Antibody mutations at the surface of excinuclease ABC subunit C

The target is excinuclease ABC subunit C, a DNA repair protein, from the Bacteroidota/Chlorobiota group; the sequence used may be just one domain of it. The binding site spans strands, flanking helices and loops, and mixes hydrophobic with charged side chains.

Target sequence: MNYFTYIIQSESTEKLYIGQTNNIQNRLLQHNSDISLSTKNKGPWKILFVKGFESRTEAILPEKKLKAFKNKQRILRWIELNSP

The starting binder is an antibody Fv: VH: QVQLQQSDAELVKPGASVKISCKASGYTFSFNSMHWAKQKPEQGLEWIGYILPLVDEIKYNEKFKGKATLTADKSSSTAYMQLNSLTSEDSAVYFCKRYLFRHWGQGTTLTVSS VL: DIQMTQSPASLSVSVGETVTITCRASENINKWLAWYQQKQGKSPQLLVYAASLLKDGVPSRFSGSGSGTQYSLKINSLQSEDFGSYYCQHSKSFRLTFGGGTRLEIK

Folding the sequences together gives this model.
């Protein structure tokens, strides 16, 4: 049972969206089919970062930190430092 | 350590097809899109397309539609690019690279000669 | 697709000089820009990402700047190991494009 923190980029607007999920494949499909209100009409979306965790609590911490940045360059720096 | 290991150089005749491989290690292959680029001698880099293995999403540069076919094998963490109907214009070094601005393969030289 | 126009195409300079390479995008790419160095026979190596963030391990004599459609890579106090080709690349979308390149030759 895996939980994921993810960052996606809108191809149409270049804006970032940060989320967490227990099913990254389904969540990406939802974003790209305009079902999610938070990303509706801003697709298509492309993955920049995904990291799995054992619990939702662990996945929420990076999500909250990333959302608090409110700055694309800080997010991209974080991705560089936290990706293999 | 992340590595993108590409297949060896190829020498082929016009009209043939070739399949170039890019084996990824050191990261979760299926979550990252794999991009391909072409570099002719003494020329710049030209984007070919990408594949995102997680959902089998594939996009091509219009110039390479019909020329290139991208596939991926998640079980072996290997991306492939097949080039069809080869001509001398296809002679180049081909690179795989990880999206965003990350790792590059070492390049695969393709020589098409009669 | 977004066109990347890079200049100059080539440059011949001496060790110790300061070099500036520019890249113009055909539309606003909002700092979604990387700079690469490529030695002959090798793959490109990342220098700068997000227009101005230096990749860890790259010497501080390299710096990137710019916004909107105009971007620059600056090399202060050029060293002999800095010769080679330099490319910009946008990543505003997954449909990447590269600048035409700058060949930097050391006198």
């Amino acid at each position: 049972m895996n939980y994921f923190t993810y960052i996606i980029q809108s191809e149409s607007t270049e804006k970032l969206y940060i989320g967490q999920t227990n099913n990254i494949q389904n969540r990406l499909l939802q974003h790209n089919s305009d079902i999610s209100l938070s990303t509706k009409n801003k697709g298509p979306w492309k993955i920049l970062f995904v990291k799995g965790f054992e619990s939702r609590t662990e996945a929420i911490l990076p999500e909250k930190k990333l959302k608090a940045f409110k700055n694309k360059q800080r997010i991209l720096r974080w991705i560089e430092l936290n990706s293999p | 350590q992340v590595q993108l290991q590409q297949s060896d150089a190829e020498l082929v005749k016009p009209g043939a097809s070739v399949k170039i491989s890019c084996k990824a290690s050191g990261y979760t292959f299926s979550f990252n899109s794999m991009h391909w680029a072409k570099q002719k001698p003494e020329q710049g880099l030209e984007w070919i397309g990408y594949i995102l293995p997680l959902v089998d999403e594939i996009k091509y540069n219009e110039k390479f539609k019909g020329k290139a076919t991208l596939t991926a094998d998640k079980s072996s963490s290997t991306a492939y690019m097949q080039l069809n109907s080869l001509t001398s214009e296809d002679s180049a070094v081909y690179f795989c690279k990880r999206y965003l601005f990350r790792h590059w393969g070492q390049g695969t030289t393709l020589t098409v000669s009669s | 697709d977004i066109q990347m126009t890079q200049s100059p195409a080539s440059l011949s300079v001496s060790v110790g000089e300061t070099v500036t390479i520019t890249c113009r995008a055909s539309e606003n790419i909002n700092k979604w820009l990387a700079w690469y160095q490529q030695k002959q026979g090798k793959s490109p190596q990342l220098l700068v990402y997000a227009a101005s963030l230096l990749k860890d391990g790259v010497p501080s004599r390299f710096s990137g700047s710019g916004s909107g459609t105009q971007y620059s890579l600056k090399i202060n106090s050029l060293q002999s190991e800095d010769f080679g080709s330099y490319y910009c690349q946008h990543s505003k979308s997954f449909r990447l494009t590269f600048g035409g390149g700058t060949r930097l030759e050391i006198k």

Numbering runs sequentially along each chain, not by an antibody scheme. Binder residues are marked heavy or light, and all others belong to the target. Every structure and outcome here is a model's prediction, plausible but unverified by measurement. Each trial mutates the incumbent, the best design so far, and is compared with it.

Rank heavy Glu57Asp plus heavy Phe101Ala against the starting design: which binds more strongly? The starting design, by a wide predicted margin. Heavy Glu57 in CDR-H2 forms a salt bridge with Lys46, and heavy Phe101 in CDR-H3 rests against Glu80. Aspartate keeps the charge with less reach, while alanine gives up the ring. Either could matter, but the model cannot place the variant reliably.

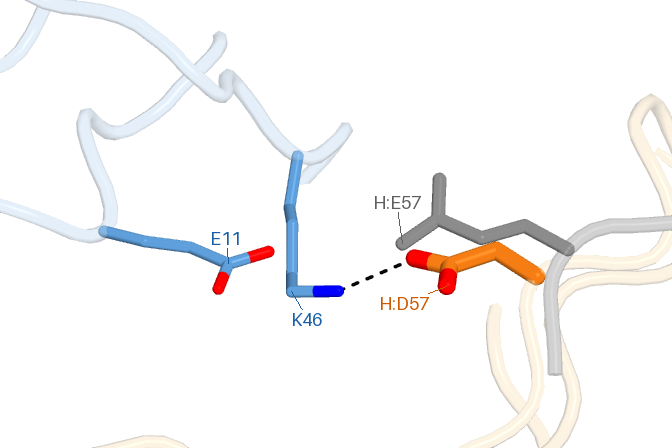
Heavy Glu57Asp beside target Glu11 and Lys46, with the old side chain gray, the new one orange and target residues blue. Throughout, dashed lines are the polar contacts of just the one model drawn; only those that persist from model to model count as bonds in the text.

Do heavy Tyr99Asn, light Asn30Val and light Lys31Ser improve binding, or are they a liability? They are a large predicted liability. Heavy Tyr99 packs against Leu48, light Asn30 hydrogen-bonds to Glu14, and light Lys31 only grazes Gln73. The variant's pose is uncertain, though asparagine would cover less of the leucine, and valine's side chain cannot hydrogen-bond.

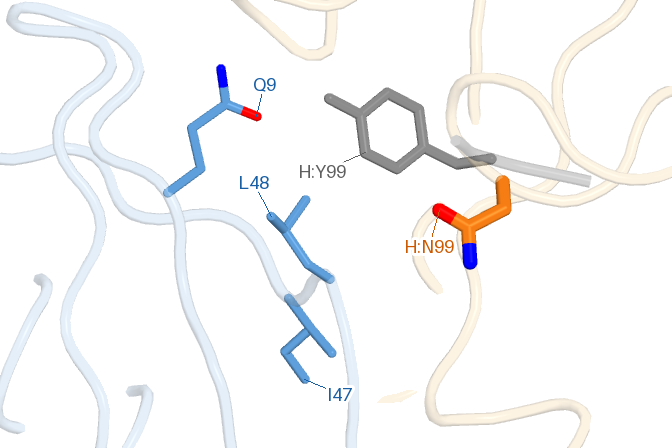
Heavy Tyr99Asn, laid onto the earlier design's pose, with target Gln9, Ile47 and Leu48.

Is the combination of heavy Phe101Pro, light Leu53Phe and light Arg95Leu deleterious? Yes, it is predicted to be severely so. Light Leu53 in CDR-L2 lies against Gln73 and Arg77, while light Arg95 has no lasting target contact. Phenylalanine may crowd that helix, or proline may distort CDR-H3 while removing the ring beside Glu80. No dependable pose settles it.

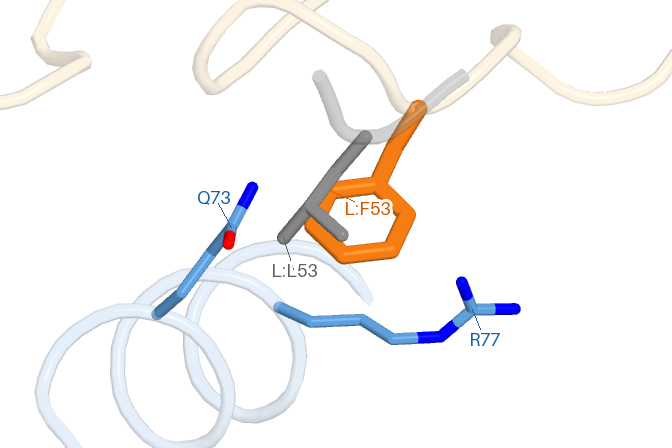
Light Leu53Phe with target Gln73 and Arg77.

Would you keep or drop a variant with heavy Val55Ile, heavy Arg102Ser and light Phe94Tyr? Drop it; predicted binding suffers badly. Heavy Val55 meets Gln25 and Leu28, light Phe94 leans on Lys46, and heavy Arg102 brushes Ile79 and Ser83. Two mutations are conservative and the third alters a marginal contact, so the old contacts do not explain why the pose becomes uncertain.

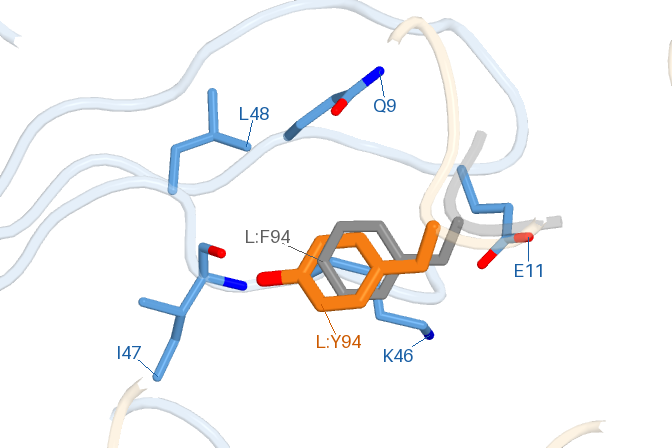
Light Phe94Tyr, overlaid on the earlier design's pose, near target Gln9, Glu11 and Lys46.

Does binding go up, down or stay flat after light Trp32His, Leu53Gln and Arg95Thr? Far down, the model predicts, with no reliable placement. Light Trp32 in CDR-L1 nestles among Gln9, Leu16, Leu48, Lys72 and Leu76 and hydrogen-bonds to Glu14. Histidine probably cannot fill that space, although the more polar side chain facing Gln73 and Arg77 may contribute too.

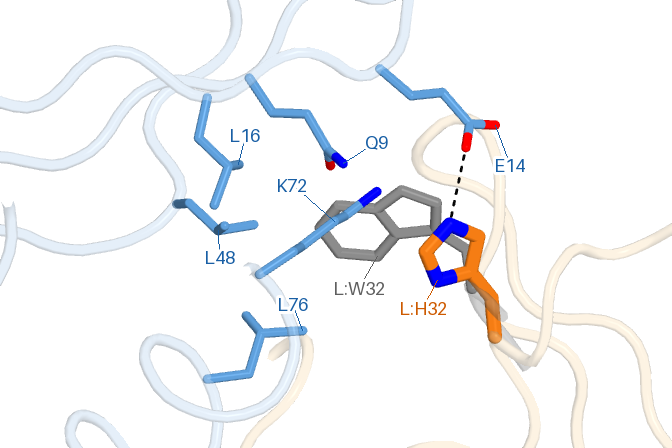
Light Trp32His among target Gln9, Glu14, Leu16, Leu48, Lys72 and Leu76.

Is binding worse or better with heavy Glu57His and Leu100Trp? It is predicted to be worse. Tryptophan packs against Leu48 and Leu76, which heavy Leu100 only skims. However, histidine gives up the Lys46 salt bridge without finding a steady partner, and heavy Leu54 loses touch with Ile24. The added hydrophobic contact apparently does not repay those losses.

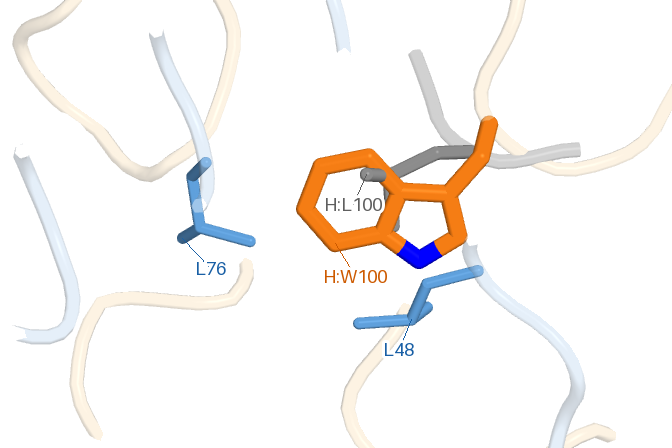
Heavy Leu100Trp with target Leu48 and Leu76.

Which binds more strongly, the incumbent or a variant with heavy Tyr27Gly, heavy Tyr50His and light Tyr49Ser? The incumbent is predicted to, by far. Heavy Tyr27 rests on Pro84, light framework Tyr49 covers Arg77 and Glu80, and heavy Tyr50 just reaches Lys46. Shrinking these aromatics plausibly removes both contact surface and loop support, and the variant has no clear pose.

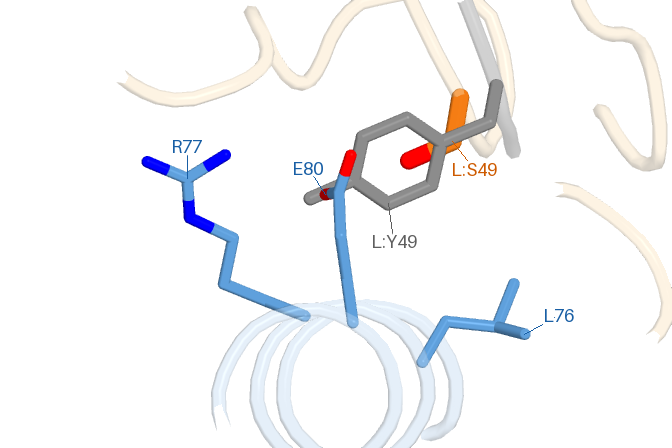
Light Tyr49Ser with target Leu76, Arg77 and Glu80.

Are heavy Gly26Pro, heavy Glu57Arg and light Asp56Asn an improvement or a liability? A predicted liability. Heavy Gly26 hardly reaches Pro84, but the other positions hold salt bridges. Arginine would put a positive charge near Lys46, and asparagine neutralizes the partner of Arg77. Poorer charge pairing is a reasonable guess, since the new pose is unresolved.

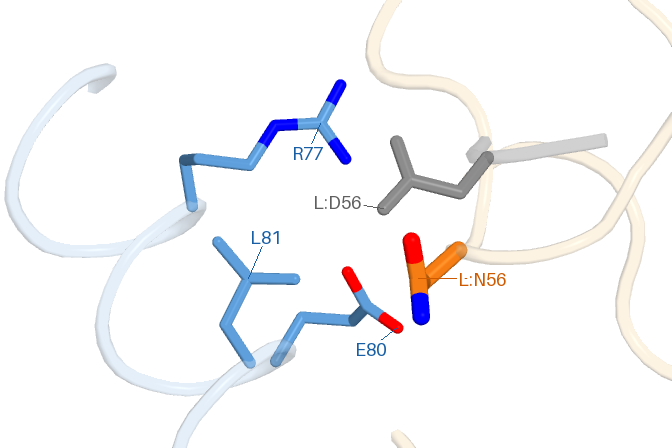
Light Asp56Asn with target Arg77, Glu80 and Leu81.

Is heavy Glu57Leu with light Leu53Phe deleterious to binding? Yes, the predicted loss is large. Leucine cannot form the Lys46 salt bridge, and phenylalanine again brings extra bulk toward Gln73 and Arg77. Both positions have featured in earlier losses, but never alone, and the model offers no trustworthy arrangement to separate them.

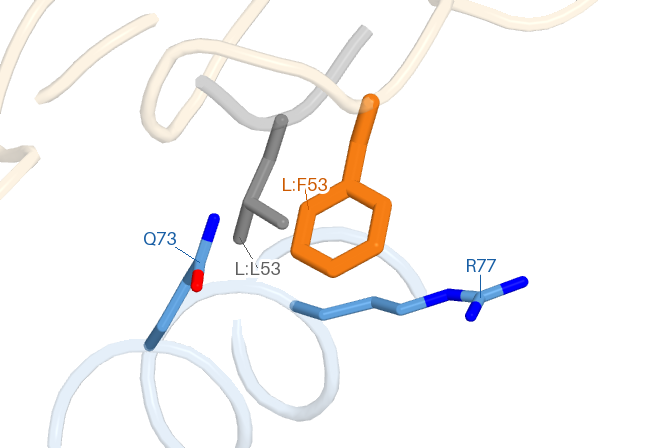
Light Leu53Phe beside target Gln73 and Arg77.

Would you keep light Ser91Gly with Phe94Lys, or drop them? Drop them; binding is expected to fall sharply. In CDR-L3, light Ser91 lightly touches Gln9 and light Phe94 lies against Lys46. Glycine may loosen the loop, and lysine would replace a ring with a like charge beside Lys46. The variant cannot be positioned with confidence.

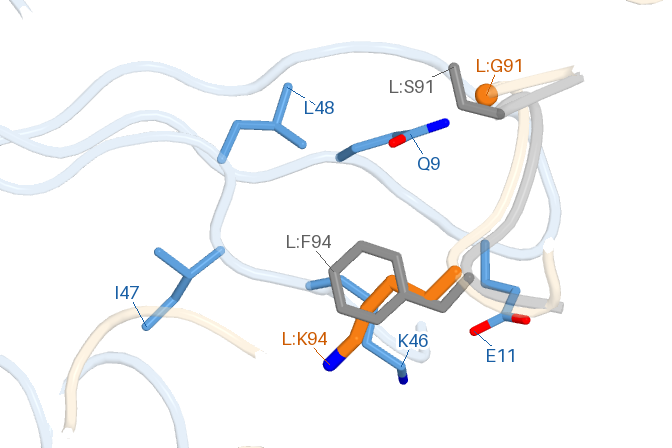
Light Phe94Lys and Ser91Gly, laid onto the earlier design's pose, near target Gln9, Glu11 and Lys46.

Up, down or flat: where does binding go after heavy Gly26Trp, heavy Glu57Gly and light Arg95His? Steeply down, in the prediction. Heavy Gly26 and light Arg95 have little or no target contact, so the clearest loss is again the Lys46 salt bridge. With the pose in doubt, altered loop shapes are also possible.

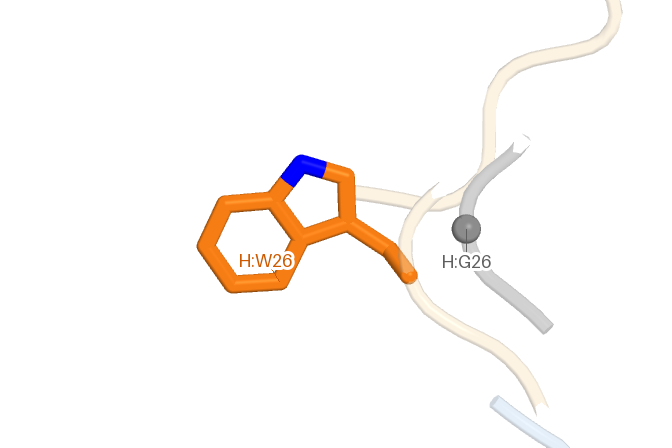
Heavy Gly26Trp, with no target residue close enough to be drawn.

Is binding worse or better with heavy Tyr99Lys, light Trp32Asp and light Ala50Asn? Much worse, as modelled, and no firm pose emerges. The original side chains pack against Leu48, Leu76 or both, and light Ala50 also hydrogen-bonds to Gln73 through its backbone. Charged and polar replacements probably suit this hydrophobic patch poorly, and aspartate could repel Glu14.

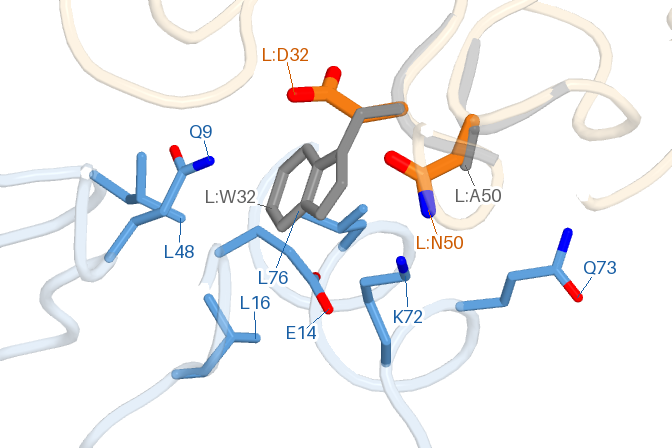
Light Trp32Asp and Ala50Asn, overlaid on the earlier design's pose, near target Glu14, Leu48, Gln73 and Leu76.

Rank light Asn30Arg plus Lys31Asp against the incumbent: which binds more strongly? The variant is predicted to, and it becomes the incumbent. Light Arg30 loses asparagine's hydrogen bond to Glu14 but still packs there and keeps the backbone bond to Lys72. Light Asp31 gives up a faint touch on Gln73, while light Tyr49 gains contact with Leu76. The new charges may complement Glu14 and Lys72, but no salt bridge appears, so the contacts explain the gain only partly.

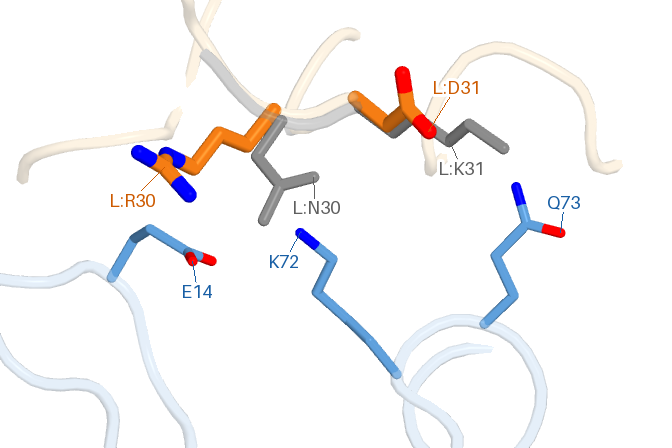
Light Asn30Arg and Lys31Asp with target Glu14, Lys72 and Gln73.

Do heavy Arg102Asn, light Trp32Gln and light Arg95Asn improve binding, or are they a liability? A major liability, the model predicts, and it finds no convincing pose. Both arginines barely reach the target, whereas light Trp32 fills the space by Leu16, Leu48 and Leu76. Glutamine could hydrogen-bond to Glu14, but like histidine and aspartate it lacks the broad ring system, a likely common cause.

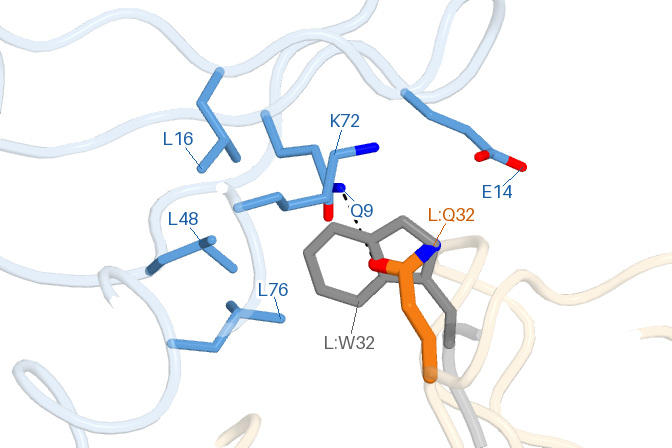
Light Trp32Gln among target Gln9, Glu14, Leu16, Leu48, Lys72 and Leu76.

Are heavy Asn32His, Leu52Tyr and Leu54Ile together deleterious? No, they are predicted to be advantageous, and all are carried forward. Heavy Leu52 only grazes Leu28 and Ile47, whereas tyrosine packs against Leu28 and Lys46 and hydrogen-bonds to the Ile47 backbone. Heavy Ile54 retains Ile24 and Gln25, adding Leu28 and a backbone bond to Gln25. Heavy His32, previously without a steady contact, skims Ile47, Leu48 and Val50. Elsewhere, heavy Ser33 engages Lys46 and heavy Tyr99 reaches Gln9, while heavy Tyr27 and Arg98 release Pro84. A snugger CDR-H2 seems to outweigh that release.

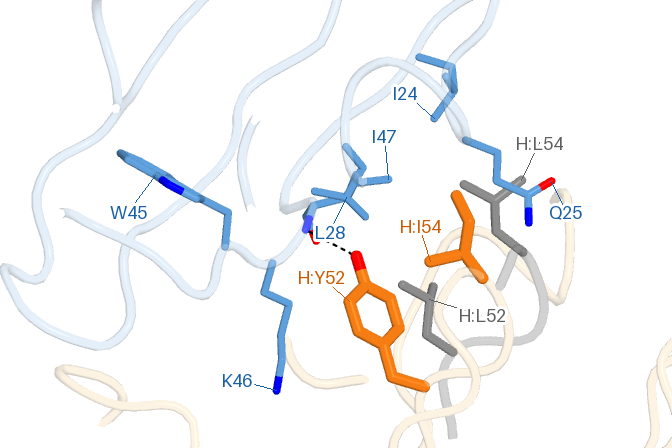
Heavy Leu54Ile and Leu52Tyr with target Ile24, Gln25, Leu28, Lys46 and Ile47.

Would you keep or drop heavy Tyr52Leu, Ile54Val and Arg102Ser? Drop them; predicted binding suffers greatly. Heavy Leu52 packs only against Ile47, losing the hydrogen bond, and heavy Val54 holds Gln25 but loses Ile24 and Leu28. Heavy Arg102 by now forms a salt bridge with Glu80 and bonds to the backbone of Glu80, Ser83 and Pro84; serine keeps none of this. Heavy Ser33 lets go of Lys46, and heavy Tyr99 trades Gln9 for a bond to Lys46. Fresh packing by heavy Phe101 on Ile79 and Glu80 seems too little compensation.

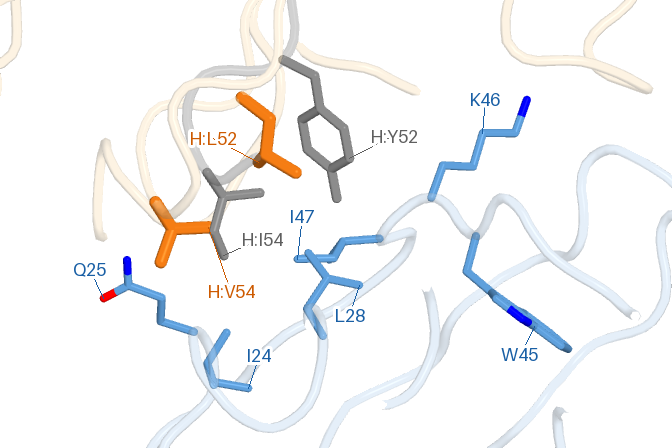
Heavy Ile54Val and Tyr52Leu with target Ile24, Gln25, Leu28, Lys46 and Ile47.

Is binding up, down or flat after heavy His103Phe, light Ser52Arg and light Lys92Arg? Up, the model predicts, and this variant becomes the incumbent. Light Arg92 stays against Glu14 and exchanges a backbone bond to Gln9 for hydrogen bonds to the Glu11 and Ser12 backbone, which suit arginine's branched, donor-rich tip. Heavy Phe103 trades a bond to the Pro84 backbone for packing on Ser83. Light Arg52 loses serine's bond to Gln73 and barely reaches it. The new grip on the loop may drive the gain, though no trial isolates it.

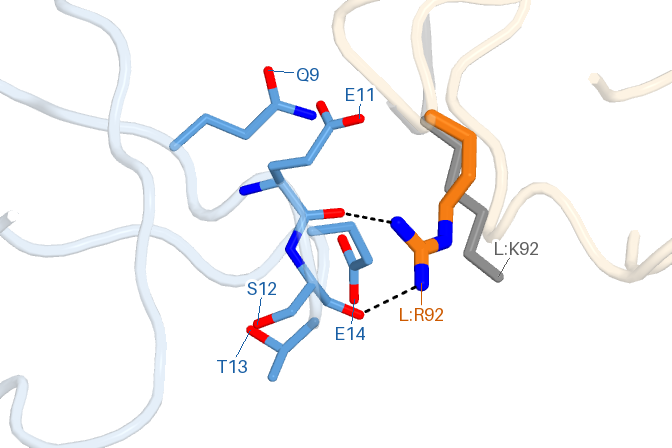
Light Lys92Arg with target Gln9, Glu11, Ser12, Thr13 and Glu14.

That design is the best overall, with a confidently modelled interface and predicted binding far stronger than at the start. It carries heavy Asn32His, Leu52Tyr, Leu54Ile and His103Phe, and light Asn30Arg, Lys31Asp, Ser52Arg and Lys92Arg.

Final sequence: VH: QVQLQQSDAELVKPGASVKISCKASGYTFSFHSMHWAKQKPEQGLEWIGYIYPIVDEIKYNEKFKGKATLTADKSSSTAYMQLNSLTSEDSAVYFCKRYLFRFWGQGTTLTVSS VL: DIQMTQSPASLSVSVGETVTITCRASENIRDWLAWYQQKQGKSPQLLVYAARLLKDGVPSRFSGSGSGTQYSLKINSLQSEDFGSYYCQHSRSFRLTFGGGTRLEIK

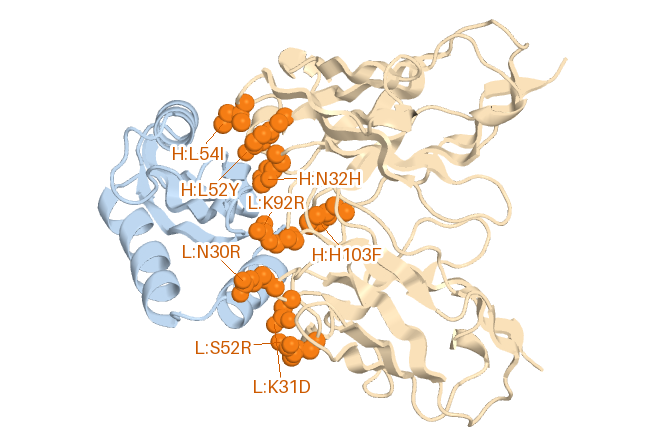
The final complex, with the target pale blue, the binder pale orange and side chains that differ from the start as orange spheres.

Because every trial combines mutations, lessons about single positions remain inferences. The predictions favor aromatics at the center: light Trp32 among Leu16, Leu48 and Leu76, heavy Tyr99 across Gln9, Lys46 and Leu48, and light Phe94 between Lys46 and the Glu11 loop. Around Ile24 and Leu28, they favor hydrophobic packing from heavy Phe31, Ile54 and Val55, with heavy Tyr52 also bonding to the Ile47 backbone. Light Tyr49 and Leu53 cover the Arg77 helix. At the polar rim, arginine suits light positions 30 and 92 near Glu14, and heavy position 102 opposite Glu80.

The predictions disfavor smaller or more polar replacements for the central aromatics, and trimming heavy positions 52, 54 and 102 together. Every variant replacing heavy Glu57 also fares worse, so retaining it is the safer choice, although its Lys46 salt bridge is not part of the final modelled interface.